Tuning a minibinder against the regulatory protein ArsR

The target, ArsR from Desulfurobacteriaceae: MVLLSEISKGELIRKAEILKVLGHPERLAILFLVYDKELCVKELMKELQISQPKVSQHVGLMKELGILSFHKEGTKVLYKLDNPEVREIIDTLLKFV

The starting binder, 87 residues long: SRRRRDLLRILIVAYFLELAAEETDDDLIEFNLDIAARGVRKHPEVFRRHPEYAEEVAEMARALRRRGYSPKSDGYLDEMLEILDAQ

Modelled complex:
Amino acid sequence: MVLLSEISKGELIRKAEILKVLGHPERLAILFLVYDKELCVKELMKELQISQPKVSQHVGLMKELGILSFHKEGTKVLYKLDNPEVREIIDTLLKFV
Amino acid sequence: SRRRRDLLRILIVAYFLELAAEETDDDLIEFNLDIAARGVRKHPEVFRRHPEYAEEVAEMARALRRRGYSPKSDGYLDEMLEILDAQ
């Protein structure tokens, strides 16, 4: 990207790292779903109609990379999007659709 | 600010073009080009406000178009170029 003088190099690098993860339709869809709510793996499976191993792989990767966070509620693990840099990107992408 | 929002939208479109350029999986190429094209289609006024950045995105899209992808992927690139070249 050639607009470095108007956006810091550090910000560009962080956004590029996030966007590389979002260049996958299932991962982007997960982030759209959890933008305003918290969901467990079973709920994500139902909403996206994809298998449990695929959902678990995606949320695990995104949790490991700091893109998603989670908390436990009883026996459920609920995933959420509270990273402000990721939220800014998702908010922008929501205006594309 | 509007300038920051504009630049972020342009940056995201350009980066999805770069992701497509680096990708080898046809389905992921198509996905990334679809997102880029949506950004241009939904926000053509952003690109009109920033013609030098619009030209950079158009040149990226033309470079990919010269490579030749699937008809659907090339269609996304053609749509982007039609919008960007109209203004």

The site spans the target's N-terminal loop, a helical stretch from E11 to L28, and its last helix, from E88 to F96. The binder meets it mainly with helices 1 and 2. All structures and outcomes here are computed predictions, not measurements. Each variant is made from the running best and compared with it, and substitutions always refer to the binder.

1. Q: In helix 1, A14 rests on target M1 and F16 on target L93. Would A14L/F16M make the binder better? A: Probably not; it looks far worse, with no reliable predicted pose. Leucine may crowd the small alanine's space, or flexible methionine may replace the ring poorly.

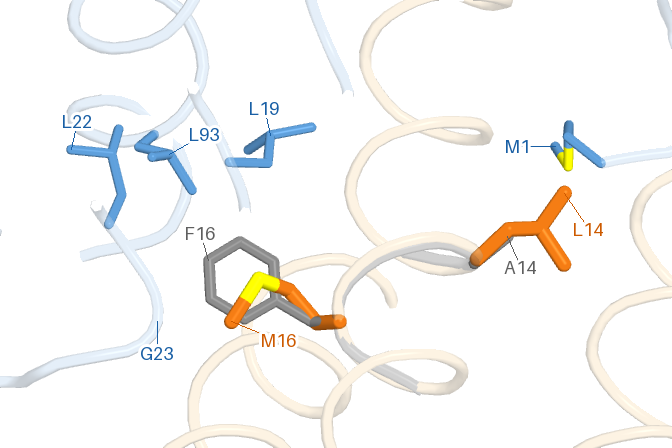
A14L/F16M laid onto the earlier pose near target M1, L19 and L93, with old side chains gray, new ones orange and target residues blue. Here and below, any dashes link polar atoms that lie close in one sampled model; the discussion ignores those that don't recur across predictions.

2. Q: Binder E18 grazes target M1, while K42 lies against target F96. With E18R/K42R, is binding tightened or loosened? A: Greatly loosened, the prediction says, and the binder cannot be placed confidently. The old contacts don't explain this, though reversing a charge is the bigger chemical change.

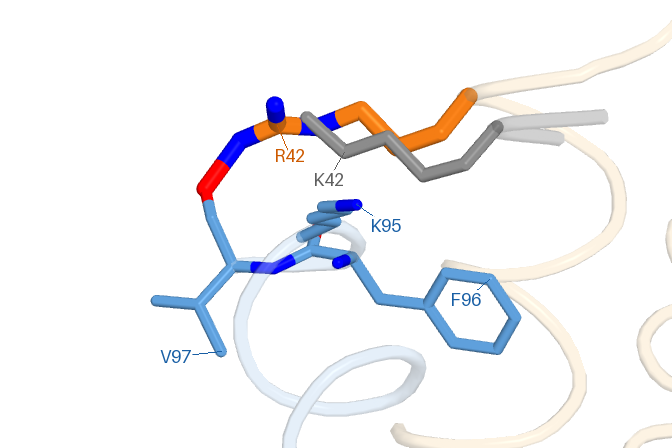
K42R beside target K95, F96 and V97.

3. Q: Binder L7 only brushes target L3 and E6, and L8 sits against target K15 and E88. Does L7R/L8R weaken the binder? A: Yes, predicted binding is much weaker, with no dependable pose. Despite the nearby glutamates, more positive charge may be costly on an already arginine-rich helix.

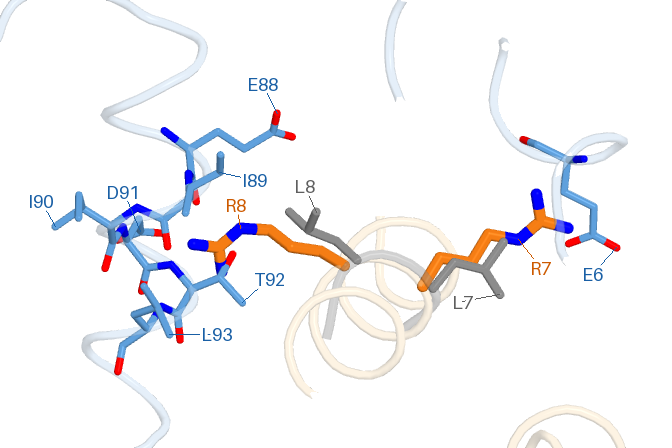
L7R/L8R laid onto the earlier pose near target E6, E88 and T92.

4. Q: Binder R9 touches target T92, and F31, in helix 2, covers target G23, H24, P25 and L28. Would R9F/F31T improve the binder? A: Probably not; it looks far worse. F9 adds contact with target F96, but T31 keeps only P25. A small polar side chain likely leaves bare much of what the ring covered.

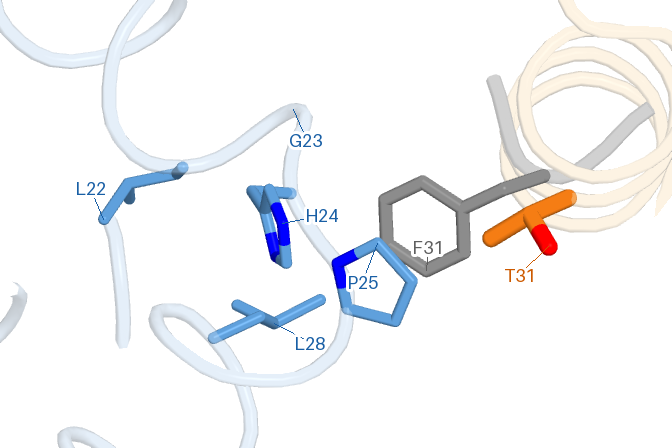
F31T against target G23, H24, P25 and L28.

5. Q: Binder R3 forms a salt bridge with target E6, while E18 and N32 skim target M1 and G23, respectively. Does R3K/E18F/N32L tighten or loosen binding? A: It loosens it sharply, by the look of the prediction. No trustworthy pose emerges, so the cause is unclear. Lysine keeps the charge, but the other substitutions turn polar positions greasy.

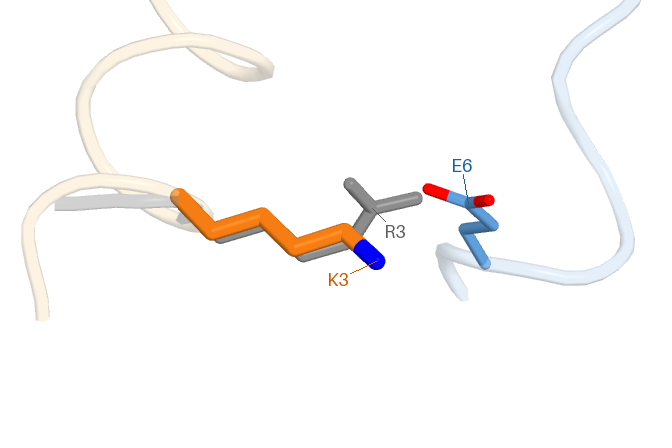
R3K laid onto the earlier pose beside target E6.

6. Q: Binder V13 and R38 both lean on target F96, and F31 covers the patch around target P25. Is V13M/F31I/R38T a weaker binder? A: Yes, far weaker in the prediction, with its placement uncertain. Losing the F31 ring again suggests that it matters, although the changes around F96 could also be responsible.

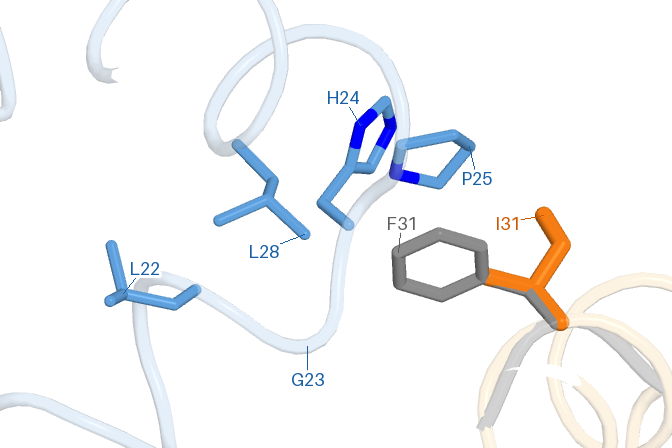
F31I laid onto the earlier pose near target G23, H24, P25 and L28.

7. Q: Binder L8 contacts target K15 and E88, and I35 contacts target F96. Would L8Q/I35G make a better binder? A: Probably not; it looks much worse, and no convincing complex is predicted. Both substitutions remove hydrophobic surface, and glycine may also destabilize helix 2.

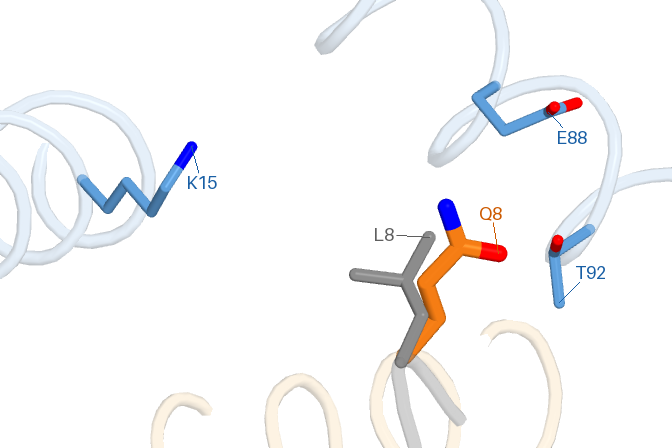
L8Q near target K15, E88 and T92.

8. Q: H43, in a binder loop, touches target K95 and F96 and hydrogen-bonds to the K95 backbone. Y53, in helix 4, touches target L3 and hydrogen-bonds to target E6. With H43F/Y53F, is binding tightened or loosened? A: Tightened, as modelled, making this the running best. Both hydrogen bonds go, but the rings keep their packing partners. Binder E56 reaches target M1 as L11 leaves it, and binder K42 leaves F96. Phenylalanine at 43 may suit the nonpolar F96 better than histidine does.

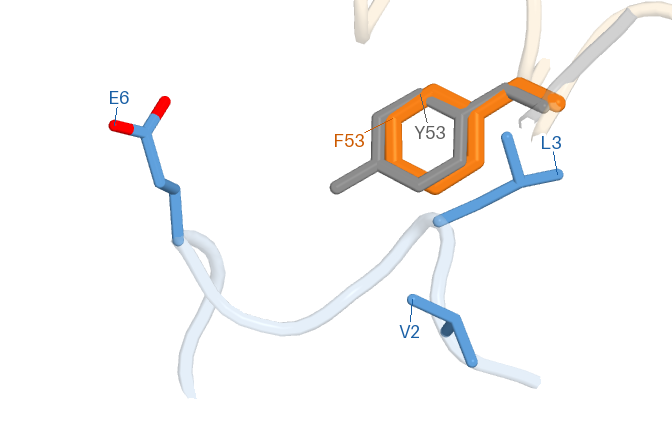
Y53F beside target V2, L3 and E6.

9. Q: Binder F43 now lies on target K95 and F96, and F53 on target L3. Does F43N/F53Y weaken the binder? A: Yes, it is predicted to be weaker. Y53 regains its hydrogen bond to E6, but N43 hardly reaches F96, and binder R4 loses its salt bridge to target E11. The recovered bond apparently cannot offset these losses.

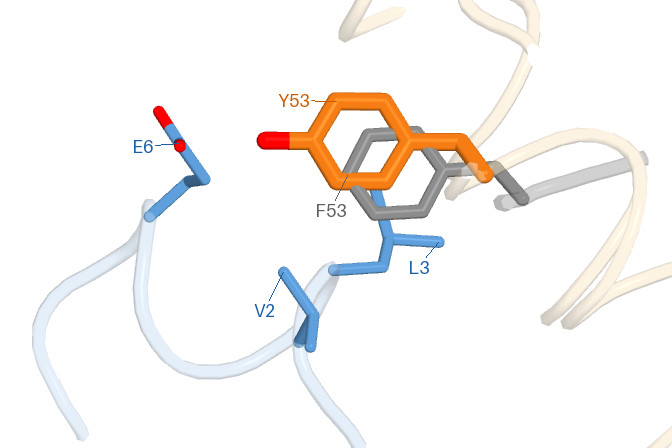
F53Y beside target V2, L3 and E6.

10. Q: Binder L8 meets target K15 and E88, while A14 now just brushes target L3. Would L8F/A14E make the binder better? A: Probably not; it looks far worse. F8 extends its contacts to target I89 and T92, E14 hovers by target M1 and V2, and binder E56 loses M1. The ring may be too bulky, or the new charge may sit badly beside hydrophobic residues.

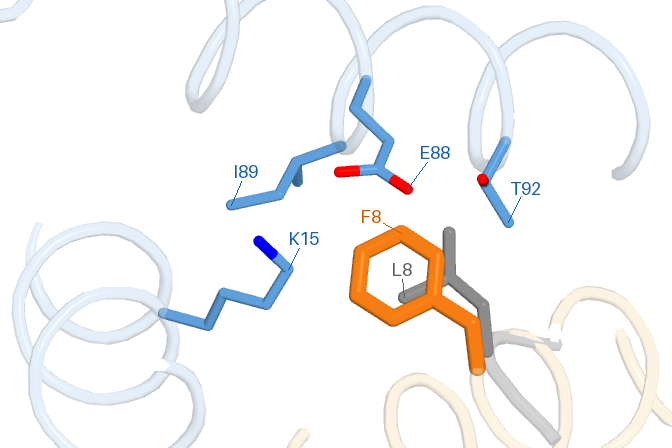
L8F among target K15, E88, I89 and T92.

11. Q: Binder L7 makes only glancing contact with target L3 and E6, and F53 rests on that same L3. Does L7F/F53Y tighten or loosen binding? A: It tightens predicted binding and becomes the running best, with F43 retained. F7 settles against target L3, E6 and I7, while Y53 simply keeps L3. The larger ring at 7 plausibly fills space that leucine leaves open, though it is not tested alone.

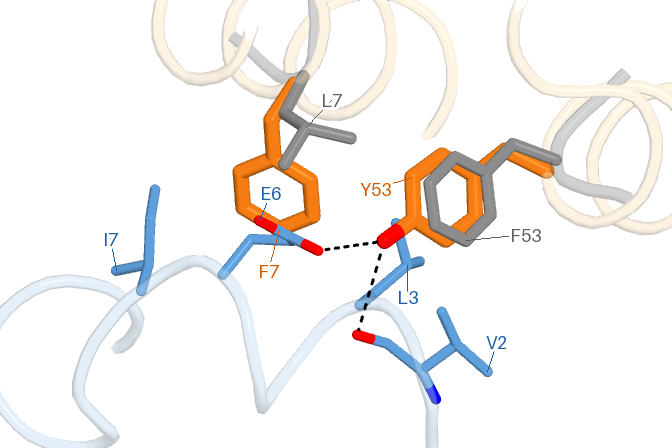
L7F/F53Y near target V2, L3, E6 and I7.

12. Q: Binder R4 forms salt bridges with target E11 and E88 but sits near the positive target K15. Binder L19 touches target K20. Does R4K/L19W make a weaker binder? A: No, predicted binding is about the same, so the running best stands. K4 has no lasting target contact, while W19 adds target A16. A loss and a gain may cancel, or neither may matter much.

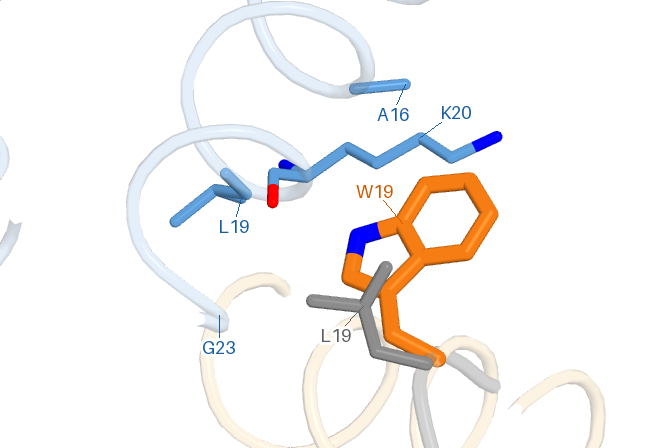
L19W near target A16, L19, K20 and G23.

13. Q: Binder F7 covers target L3, E6 and I7, and R9 now touches target F96. Would F7L/R9E improve the binder? A: Probably not; it looks worse. L7 holds only E6, E9 touches target T92 instead of F96, and binder N32 loses a hydrogen bond to the target G23 backbone. This fits a useful ring at 7, although the charge reversal may contribute.

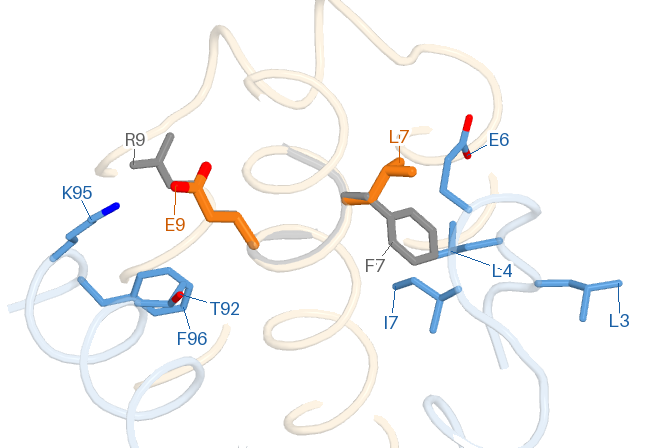
F7L/R9E with target L3, E6, I7, T92 and F96.

14. Q: Binder R9 touches target F96, binder L19 touches target K20, and N32 hydrogen-bonds to the target G23 backbone. With R9K/L19M/N32R, is binding tightened or loosened? A: Tightened, going by the prediction, and all three substitutions enter the running best. K9 keeps F96, R32 keeps the hydrogen bond, and M19 spreads across target L19, K20 and G23. Binder L11 gains target K15, while I12 loses target I89. Flexible methionine may follow this surface better, but the credit cannot be divided.

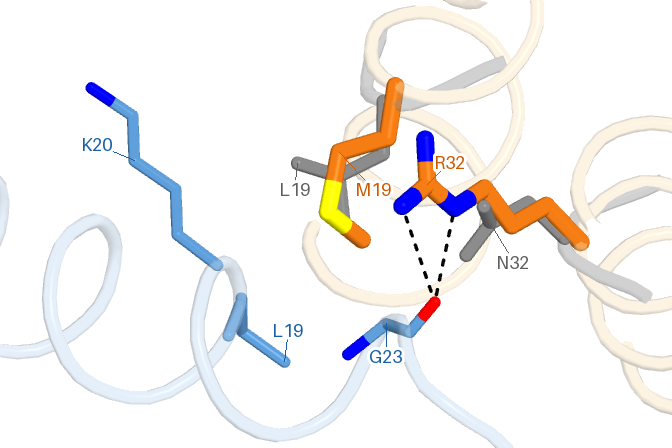
L19M/N32R beside target L19, K20 and G23.

15. Q: Binder R3 pairs with target E6, L8 contacts target K15, E88 and T92, and binder L28 touches target H24. Does R3M/L8Y/L28F weaken the binder? A: Yes, predicted binding is weaker. Y8 hydrogen-bonds to target E11 and E88, and F28 adds target P25. However, M3 cannot form the salt bridge, Y8 gives up T92, and binder L11 loses K15. The lost charge pair or the bulk at 8 may outweigh the additions.

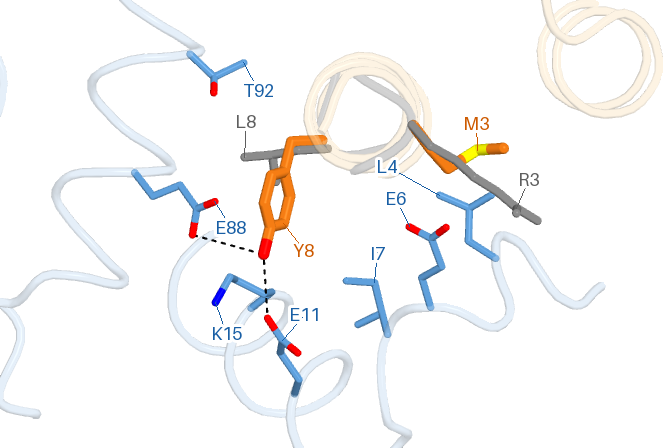
R3M/L8Y near target E6, E11, K15, E88 and T92.

16. Q: Binder L8 lies against target K15, E88 and T92, and E56 now touches target L3. Would L8V/E56Q make the binder better? A: Probably not; it looks essentially unchanged, and the running best stays. V8 keeps only T92, while binder Q56, A14 and Y53 pick up target V2. A smaller aliphatic residue seems tolerable at 8, perhaps helped by those new contacts.

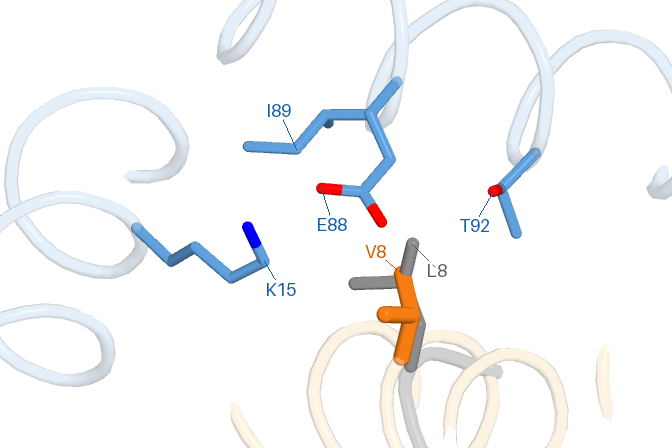
L8V near target K15, E88, I89 and T92.

The best design overall is variant 14, which carries L7F/R9K/L19M/N32R/H43F. It is predicted to bind far better than the start, with a confidently modelled interface.

Its sequence: SRRRRDFLKILIVAYFLEMAAEETDDDLIEFRLDIAARGVRKFPEVFRRHPEYAEEVAEMARALRRRGYSPKSDGYLDEMLEILDAQ

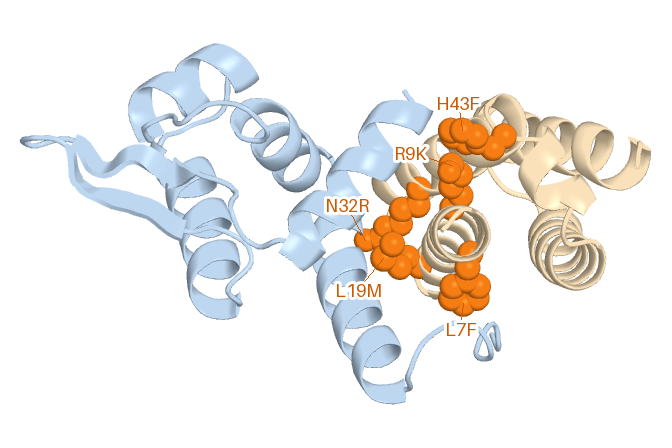
The final complex, with the target pale blue, the binder pale orange and side chains that differ from the start as orange spheres.

So what does this target want? The predictions favor a hydrophobic center, with binder I12 and F16 on target L93, Y15 on target A16 and L19, and binder K9, I12, V13, R38 and K42 around target F96. They also favor binder phenylalanines at 7, against the target's N-terminal loop, at 31, over target G23 to L28, and at 43, on target K95 and F96.

Elsewhere, the favored design has a modest aliphatic side chain at 8, a flexible hydrophobic one at 19, and a hydrogen-bond donor at 32 for the target G23 backbone. Binder R3 and Y53 engage target E6, while the salt bridges of R4 look more negotiable.

The predictions argue against removing those rings, putting polar or aromatic residues at 8, enlarging A14, replacing E18, or placing glycine in helix 2. Every substitution comes with others, so these are leads about individual positions, and added contacts alone do not guarantee better predicted binding.